# Redesigning a nanobody against a HicB antitoxin

The target is a type II toxin-antitoxin system HicB family antitoxin from Roseiconus nitratireducens, possibly a single domain of it, and the binder is a nanobody. Every structure and binding effect described here comes from computation, not experiment.

Target sequence: MRRHVFQALLTPDEECGGYTICALHYPGVVSEGETLEEAKEGISEAFLAMLESRVAHGESMMYSDLPVVEQEENSRVIRIVVDG

Starting nanobody: EVQLVESGGGLVQPGGSLRLSCAASGRTFNIILMAWFRQAPGQEREFVAGIVVNSPYVLYADSVRGRFTNSRDNSKNTLYLQMNSLRAEDTAVYYCAAAEDEDERSISDAEDYDYWGQGTLVTVSS

In silico complex, binder last:
């Protein structure tokens, strides 16, 4: 069992409710949920799936520089802990 | 510790442009957020723009979206704020702020920032 720690950007959807969440340093690792806990669980599952896919195929964990992405000012940076 | 030094403030006409710089020095390796806040006389300090360090994510207050551009030069450890289409209501002291990595950081909440510069004055007046 390995413990992983990463940062995520969490953004509340004030109009429709719920949250979107994305991993800061892992492009494509994203999720959403109606509650904070659902969003955290979703991003954790997405992160583990990304790791399993890359390990299984021997793919590099390296990501190229990404274009600038605008986010809402009500976003928060949170730390996510995943046991995998 | 981290030190932040702002520069680039001044007097400019409405519709004009200015570029602010914030040079960070010291033990910066644990910084996860850098941002600009501003405070006009008689008003509370407000969030202007932020960047999540080592990521593509930038954030803007609605009042400046489309007019201001926040960017960072990693090689110089410097945060920039390009301010275009300036208005009288943009007149304020602009502060650079930085936050260390923690369990949770609200990007627009000044109380979540650990380090602050001395501020640079921007005056927009005809």
């Amino acid at each position: 069992m390995r413990r992983h720690v990463f940062q995520a950007l969490l953004t509340p959807d004030e109009e429709c409710g719920g949250y979107t969440i994305c991993a800061l340093h892992y492009p494509g690792v994203v999720s959403e949920g109606e509650t904070l806990e659902e969003a955290k669980e979703g991003i954790s599952e997405a992160f583990l799936a990304m790791l399993e896919s890359r390990v299984a195929h021997g793919e590099s964990m390296m990501y190229s520089d990404l274009p600038v992405v605008e986010q809402e000012e009500n976003s928060r940076v949170i730390r996510i802990v995943v046991d995998g | 510790e981290v030190q932040l030094v702002e520069s680039g403030g001044g007097l400019v006409q409405p519709g004009g442009s200015l570029r602010l710089s914030c040079a960070a020095s010291g033990r910066t390796f644990n910084i996860i957020l850098m941002a600009w806040f501003r405070q006009a006389p008689g008003q509370e300090r407000e969030f202007v723009a932020g960047i999540v360090v080592n990521s593509p994510y930038v954030l803007y207050a609605d009042s400046v979206r489309g007019r201001f551009t926040n960017s960072r030069d990693n090689s110089k450890n410097t945060l920039y704020l390009q301010m275009n289409s300036l208005r009288a209501e943009d007149t304020a002291v602009y502060y650079c702020a930085a936050a260390e990595d923690e369990d949770e950081r609200s990007i627009s909440d000044a109380e979540d920032y650990d380090y602050w510069g001395q501020g640079t004055l921007v005056t927009v007046s005809s």

Residues are numbered sequentially along each chain, without an antibody numbering scheme. In the starting model, the nanobody's CDR2 loop pairs backbone to backbone with the target strand at Val69 and Gln71, while its Tyr57 lies against target Leu9, Cys22 and Leu24. CDR3 makes similar hydrogen bonds with target Ser75, Val77 and Arg79, and its acidic side chains form salt bridges with Arg76 and Arg79. From the framework, Arg65 reaches target Glu70 and Glu72.

Each variant is compared with the parent sequence, meaning the best design so far.

1. L59K in CDR2 and D101Y in CDR3 give a far lower predicted affinity. In the parent, Leu59 rests against target Gln71 and Glu73, while Asp101 hydrogen-bonds to target Gln7 and forms a salt bridge with Arg79. Losing nonpolar contact or charge pairing could be responsible, but the variant has no reliable pose to inspect.

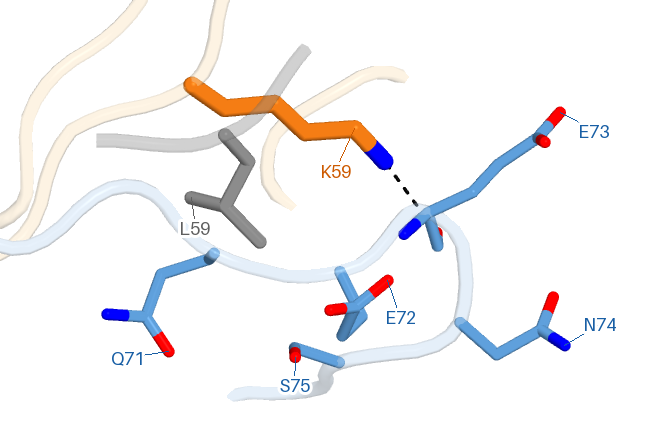
L59K near target Gln71 to Ser75, with the old side chain in gray, the new one in orange and target residues in blue. Here and below, any dashes link polar atoms that lie close in one sampled model; the text counts only contacts that most of the models share.

2. With R105W in CDR3, predicted affinity is lower. Arg105 bonds to target Val77 through its backbone, which tryptophan could in principle do too. The bulky ring may fit poorly beside that strand, though the modelled complex is too uncertain to tell.

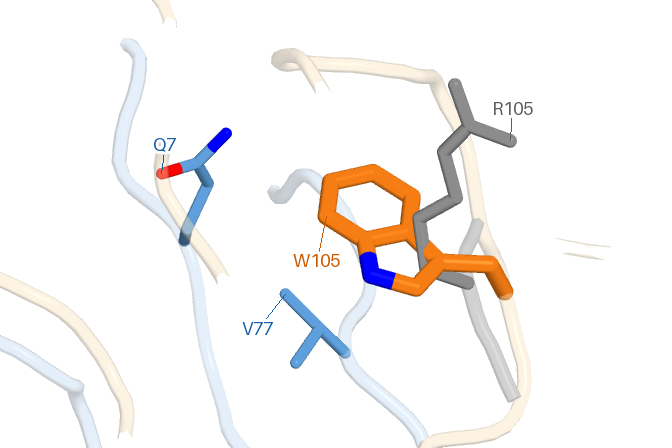
R105W with target Gln7 and Val77.

3. Combining S55R in CDR2 with I107N in CDR3 lowers predicted affinity. Ser55 only grazes target Leu24, whereas Ile107 shares a backbone hydrogen bond with target Ser75 and lies against Ser75 and Val77. Arginine adds bulk and asparagine removes hydrophobic surface, but with no dependable pose, neither can be singled out.

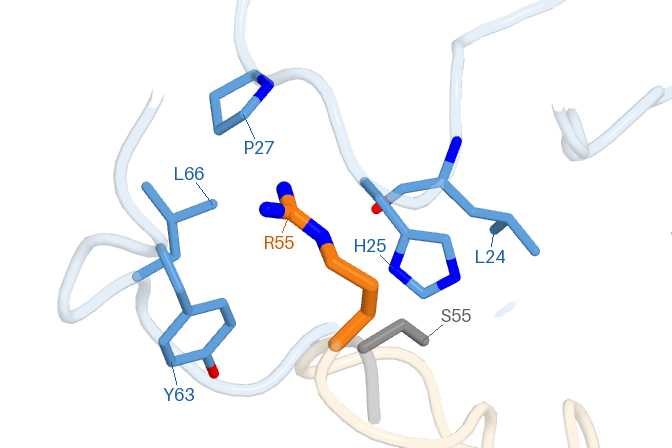
S55R among target Leu24, His25, Pro27, Tyr63 and Leu66.

4. Y57D and L59H, both in CDR2, yield a lower predicted affinity. The parent's Tyr57 covers target Leu9, Cys22, Leu24, Val69 and Gln71, with Leu59 alongside. Putting a charge on this largely nonpolar patch is plausibly costly, although the variant cannot be placed with confidence.

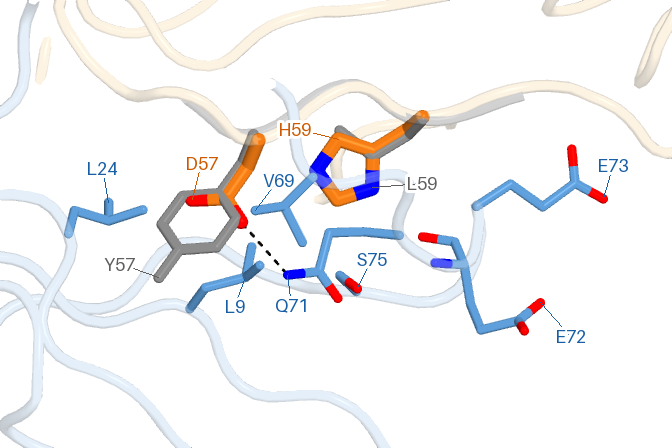
Y57D and L59H with target Leu9, Leu24, Val69, Gln71 and Glu73.

5. For E102A in CDR3, predicted affinity is higher. Glutamate and alanine alike only brush target Arg79, so no salt bridge is sacrificed, and the nanobody's Ile32 gains contact with target Leu24. Removing a spare charge from an acidic loop may help it settle. E102A enters the parent sequence.

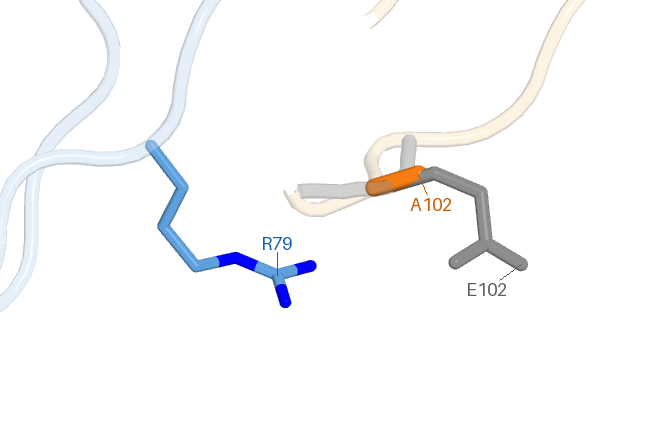
E102A beside target Arg79.

6. Predicted affinity is lower with L59D in CDR2 and S106L in CDR3. Asp59 trades leucine's packing for a hydrogen bond to the backbone of target Glu73, and Leu106 meets target Asn74 and Arg76 where serine made only faint contact. The nanobody's Ile32 shifts from Leu24 to Val77, and its Ile107 loses Val77. Placing an acid beside an acidic target loop may outweigh the new contacts.

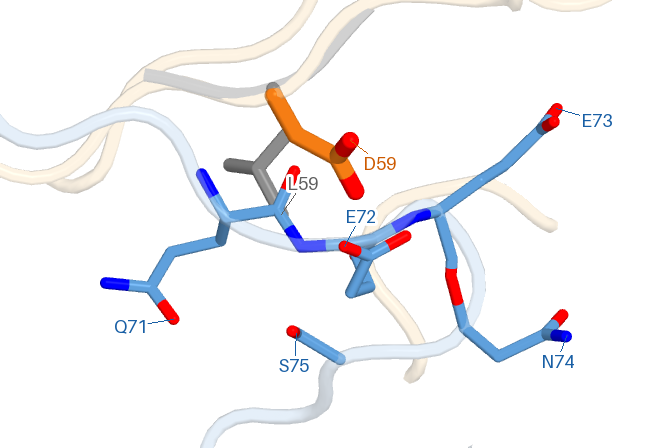
L59D beside target Gln71 to Ser75.

7. D101I and D103Y in CDR3 leave predicted affinity about the same. Both aspartates give up their salt bridges to target Arg79, and Ile101 retains only a light touch on target Gln7. Tyr103 keeps the backbone bond to Arg79 and lies against that residue, which may offset the lost charge pairing.

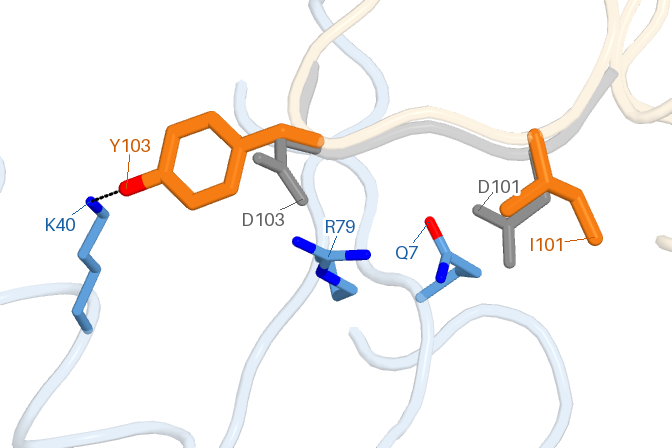
D103Y and D101I with target Gln7, Lys40 and Arg79.

8. D103E alone makes little difference to predicted affinity. The longer acid preserves the backbone hydrogen bond to target Arg79 but loses the salt bridge, suggesting that this particular charge pair contributes little.

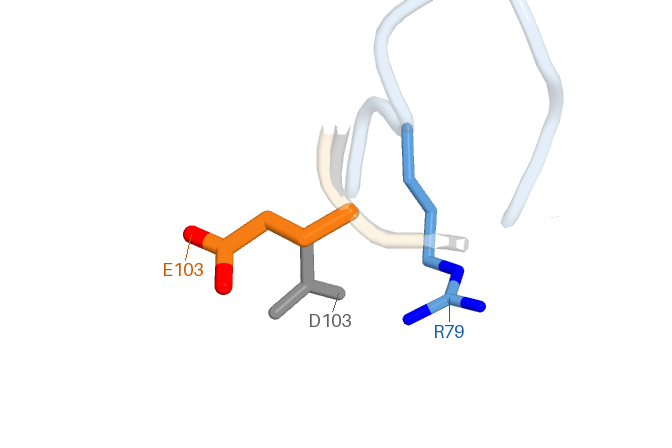
D103E beside target Arg79.

9. R105M results in lower predicted affinity. Methionine keeps the backbone bond to target Val77 and adds side-chain contact with it. Elsewhere, however, the nanobody's Ile32, Leu33 and Phe47 come away from target Leu24, Val77 and Glu73, respectively. The local gain seems to cost the wider fit.

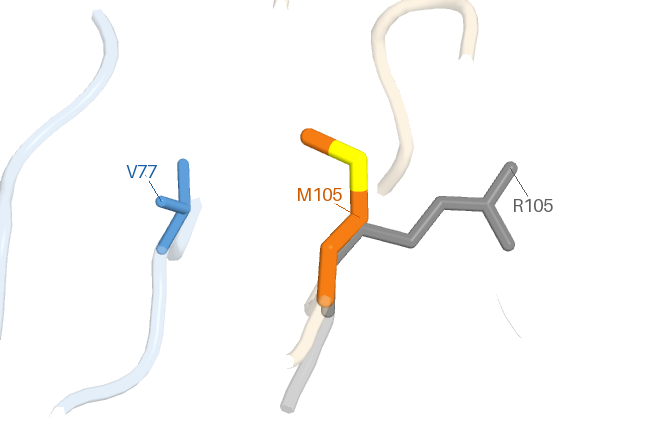
R105M beside target Val77.

10. Together, S106R and I107V in CDR3 give higher predicted affinity. Arg106 lies against target Arg76, closer than serine did, despite their like charges. Val107 keeps its backbone bond and contact with target Ser75 but no longer reaches Val77, which the nanobody's Leu33 also loses. These contacts do not clearly explain the gain, and both substitutions are carried forward.

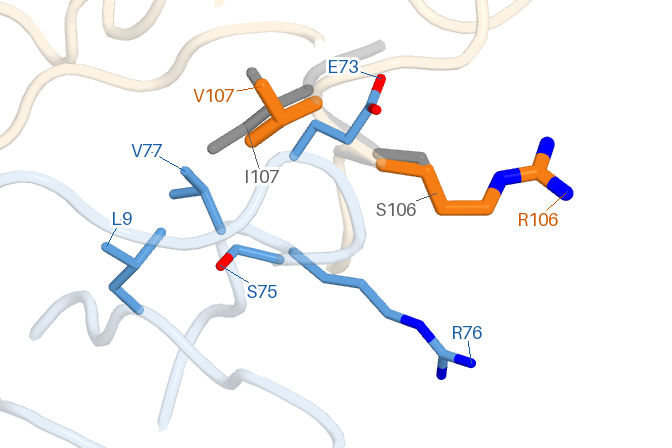
I107V and S106R with target Leu9, Glu73, Ser75, Arg76 and Val77.

11. When P56Y joins Y57S in CDR2, predicted affinity is lower. Tyr56 retains proline's interactions with target Leu66 and Val69 and extends to Pro27 and Tyr63, while the nanobody's Ser55 gains a hydrogen bond to the Leu24 backbone. Ser57, though, hardly reaches the patch that tyrosine covered around target Leu9 and Leu24. Uncovering that surface probably costs more than the additions return.

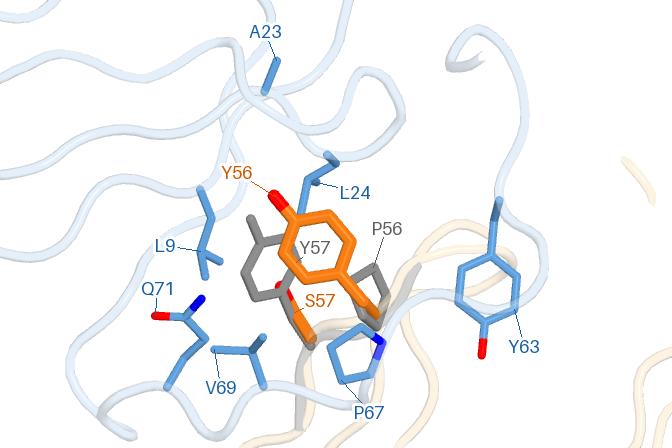
P56Y and Y57S with target Leu9, Leu24, Tyr63, Val69 and Gln71.

12. Y57I paired with R105I produces a higher predicted affinity. Ile57 covers less than tyrosine but stays against target Leu24 and Gln71, and Ile105 adds packing to its backbone bond with target Val77. The nanobody's Ile32 now also reaches target Gln7 and His25, its Val53 replaces Asn54 in bonding to His25, and its Leu59 leaves Glu73. Isoleucine's branched shape suits strand pairing and may seat the loops better than methionine did at 105. Both substitutions join the parent sequence, their separate effects unknown.

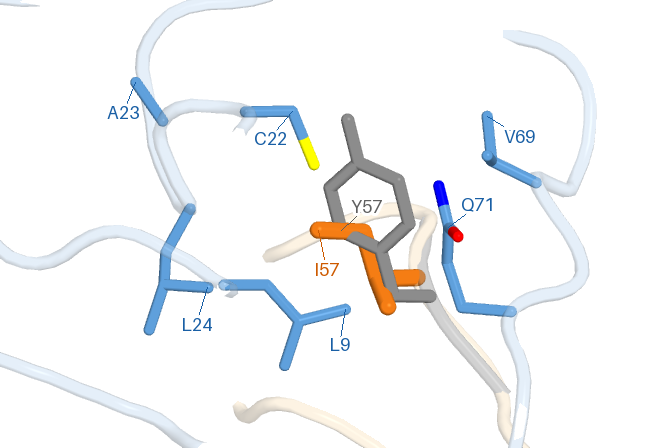
Y57I with target Leu9, Cys22, Leu24, Val69 and Gln71.

13. Predicted affinity is essentially unchanged by V52I in CDR2 and A110R in CDR3. Isoleucine meets target Leu24 as valine did, and position 110 has no lasting contact with the target before or after.

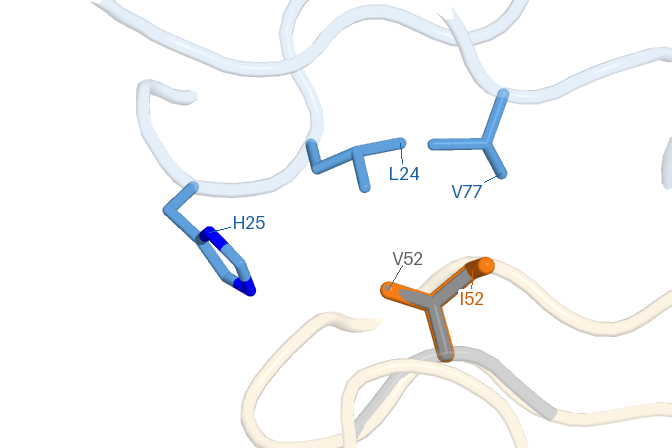
V52I with target Leu24, His25 and Val77.

14. D103E, now with D109K in CDR3, keeps predicted affinity about level. This time Glu103 retains the salt bridge to target Arg79 as well as the backbone bond. Position 109 stays clear of the target with either charge, and the nanobody's Ser108 loses its hydrogen bond to the Glu73 backbone at no evident cost.

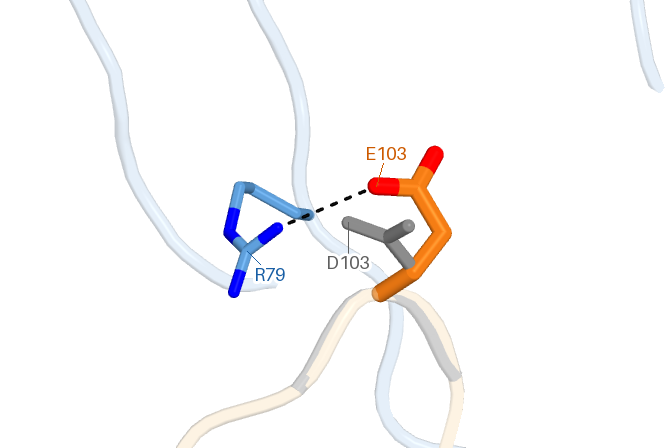
D103E next to target Arg79.

15. A102E and I105R restore the starting residues at these positions, and predicted affinity is lower. Glu102 still only skims target Arg79, while Arg105 keeps the backbone bond to target Val77 without isoleucine's packing. The nanobody's Ile32 loses Gln7 and His25, and its Ser55 loses the bond to Leu24. New contacts from its Leu33, Ile57 and Asp101 apparently do not compensate. The result agrees with the benefit of Ala102 but does not isolate Ile105.

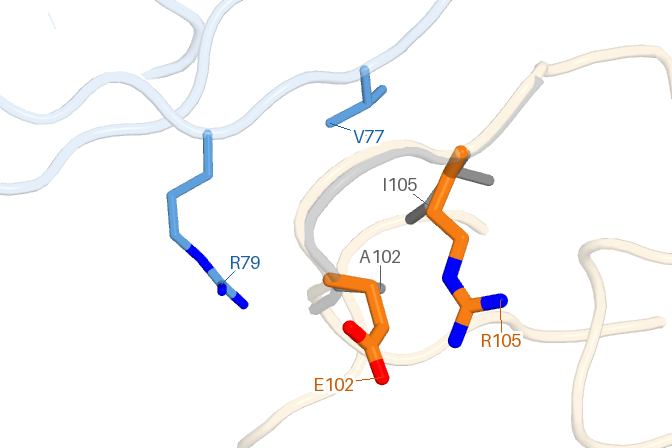
I105R and A102E with target Val77 and Arg79.

16. The variant with I32Q in CDR1 and D101L in CDR3 has lower predicted affinity. Gln32 still meets target Gln7 and Leu24 but loses His25. Leu101 stays against Gln7 without aspartate's hydrogen bond or its salt bridge to target Arg79. Since Asp101 was replaced without net loss in variant 7, suspicion falls on the polar residue at 32, though Tyr103 may have compensated there.

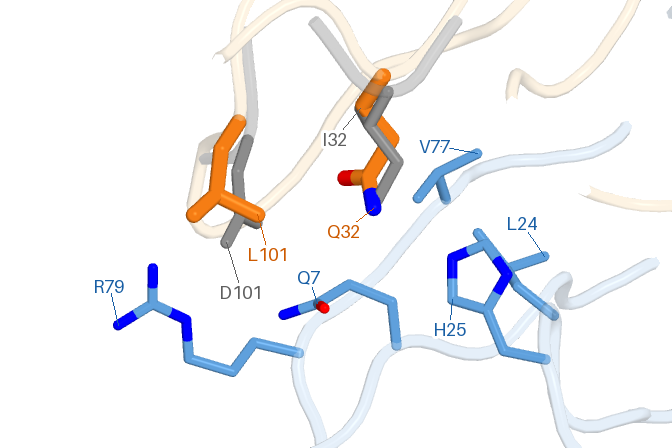
I32Q and D101L with target Gln7, Leu24, His25, Val77 and Arg79.

17. E111G in CDR3 has no appreciable effect on predicted affinity. Neither residue engages the target consistently, and the nanobody's Ser108 ceases to rest against target Glu73. The parent sequence stays as it is.

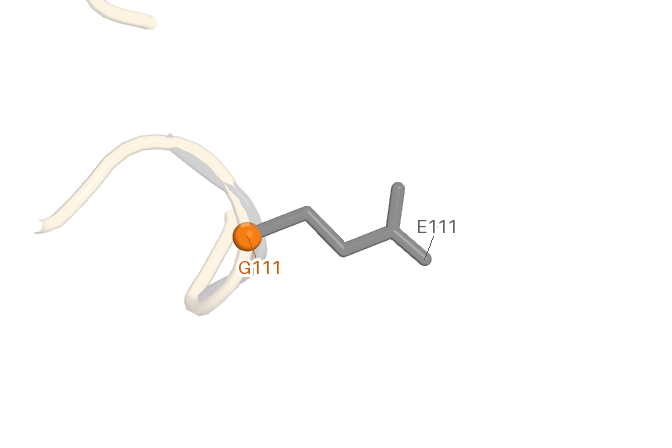
E111G, with no target residue close enough to be drawn.

The best design overall is variant 12, which carries Y57I, E102A, R105I, S106R and I107V. Its interface is modelled with confidence, and its predicted affinity is far higher than that of the starting nanobody.

Final nanobody: EVQLVESGGGLVQPGGSLRLSCAASGRTFNIILMAWFRQAPGQEREFVAGIVVNSPIVLYADSVRGRFTNSRDNSKNTLYLQMNSLRAEDTAVYYCAAAEDADEIRVSDAEDYDYWGQGTLVTVSS

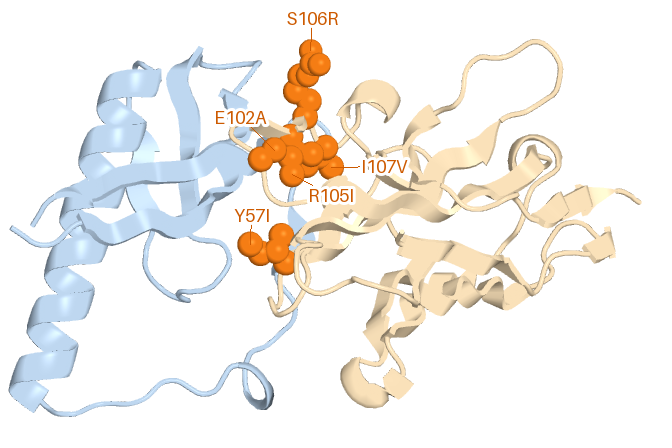
The final complex, with the target in pale blue, the binder in pale orange and side chains that differ from the start as orange spheres.

For this target, the predictions favor a binder that pairs its backbone along two stretches. Nanobody positions 56 and 58 bond to target Val69 and Gln71, while 103, 105 and 107 bond to Arg79, Val77 and Ser75. Compact hydrophobic side chains accompany this pairing: Ile32, Val52, Ile57 and Leu59 on the surface around target Leu9 and Leu24, Ile105 against Val77, and Val107 against Ser75. Alanine is preferred to glutamate at 102, and Arg106 sits against target Arg76, although its own contribution is unresolved.

The favored design also keeps salt bridges from Arg65 to target Glu70 and Glu72, from Glu104 to Arg76, and from Asp101 and Asp103 to Arg79. The side chain at 103 appears adaptable, as do the outlying positions 109 to 111. The predictions argue against tryptophan or methionine at 105. More tentatively, because these were tried only in pairs, they discourage small polar residues at 57 and polar or charged replacements at 32, 59 and 107.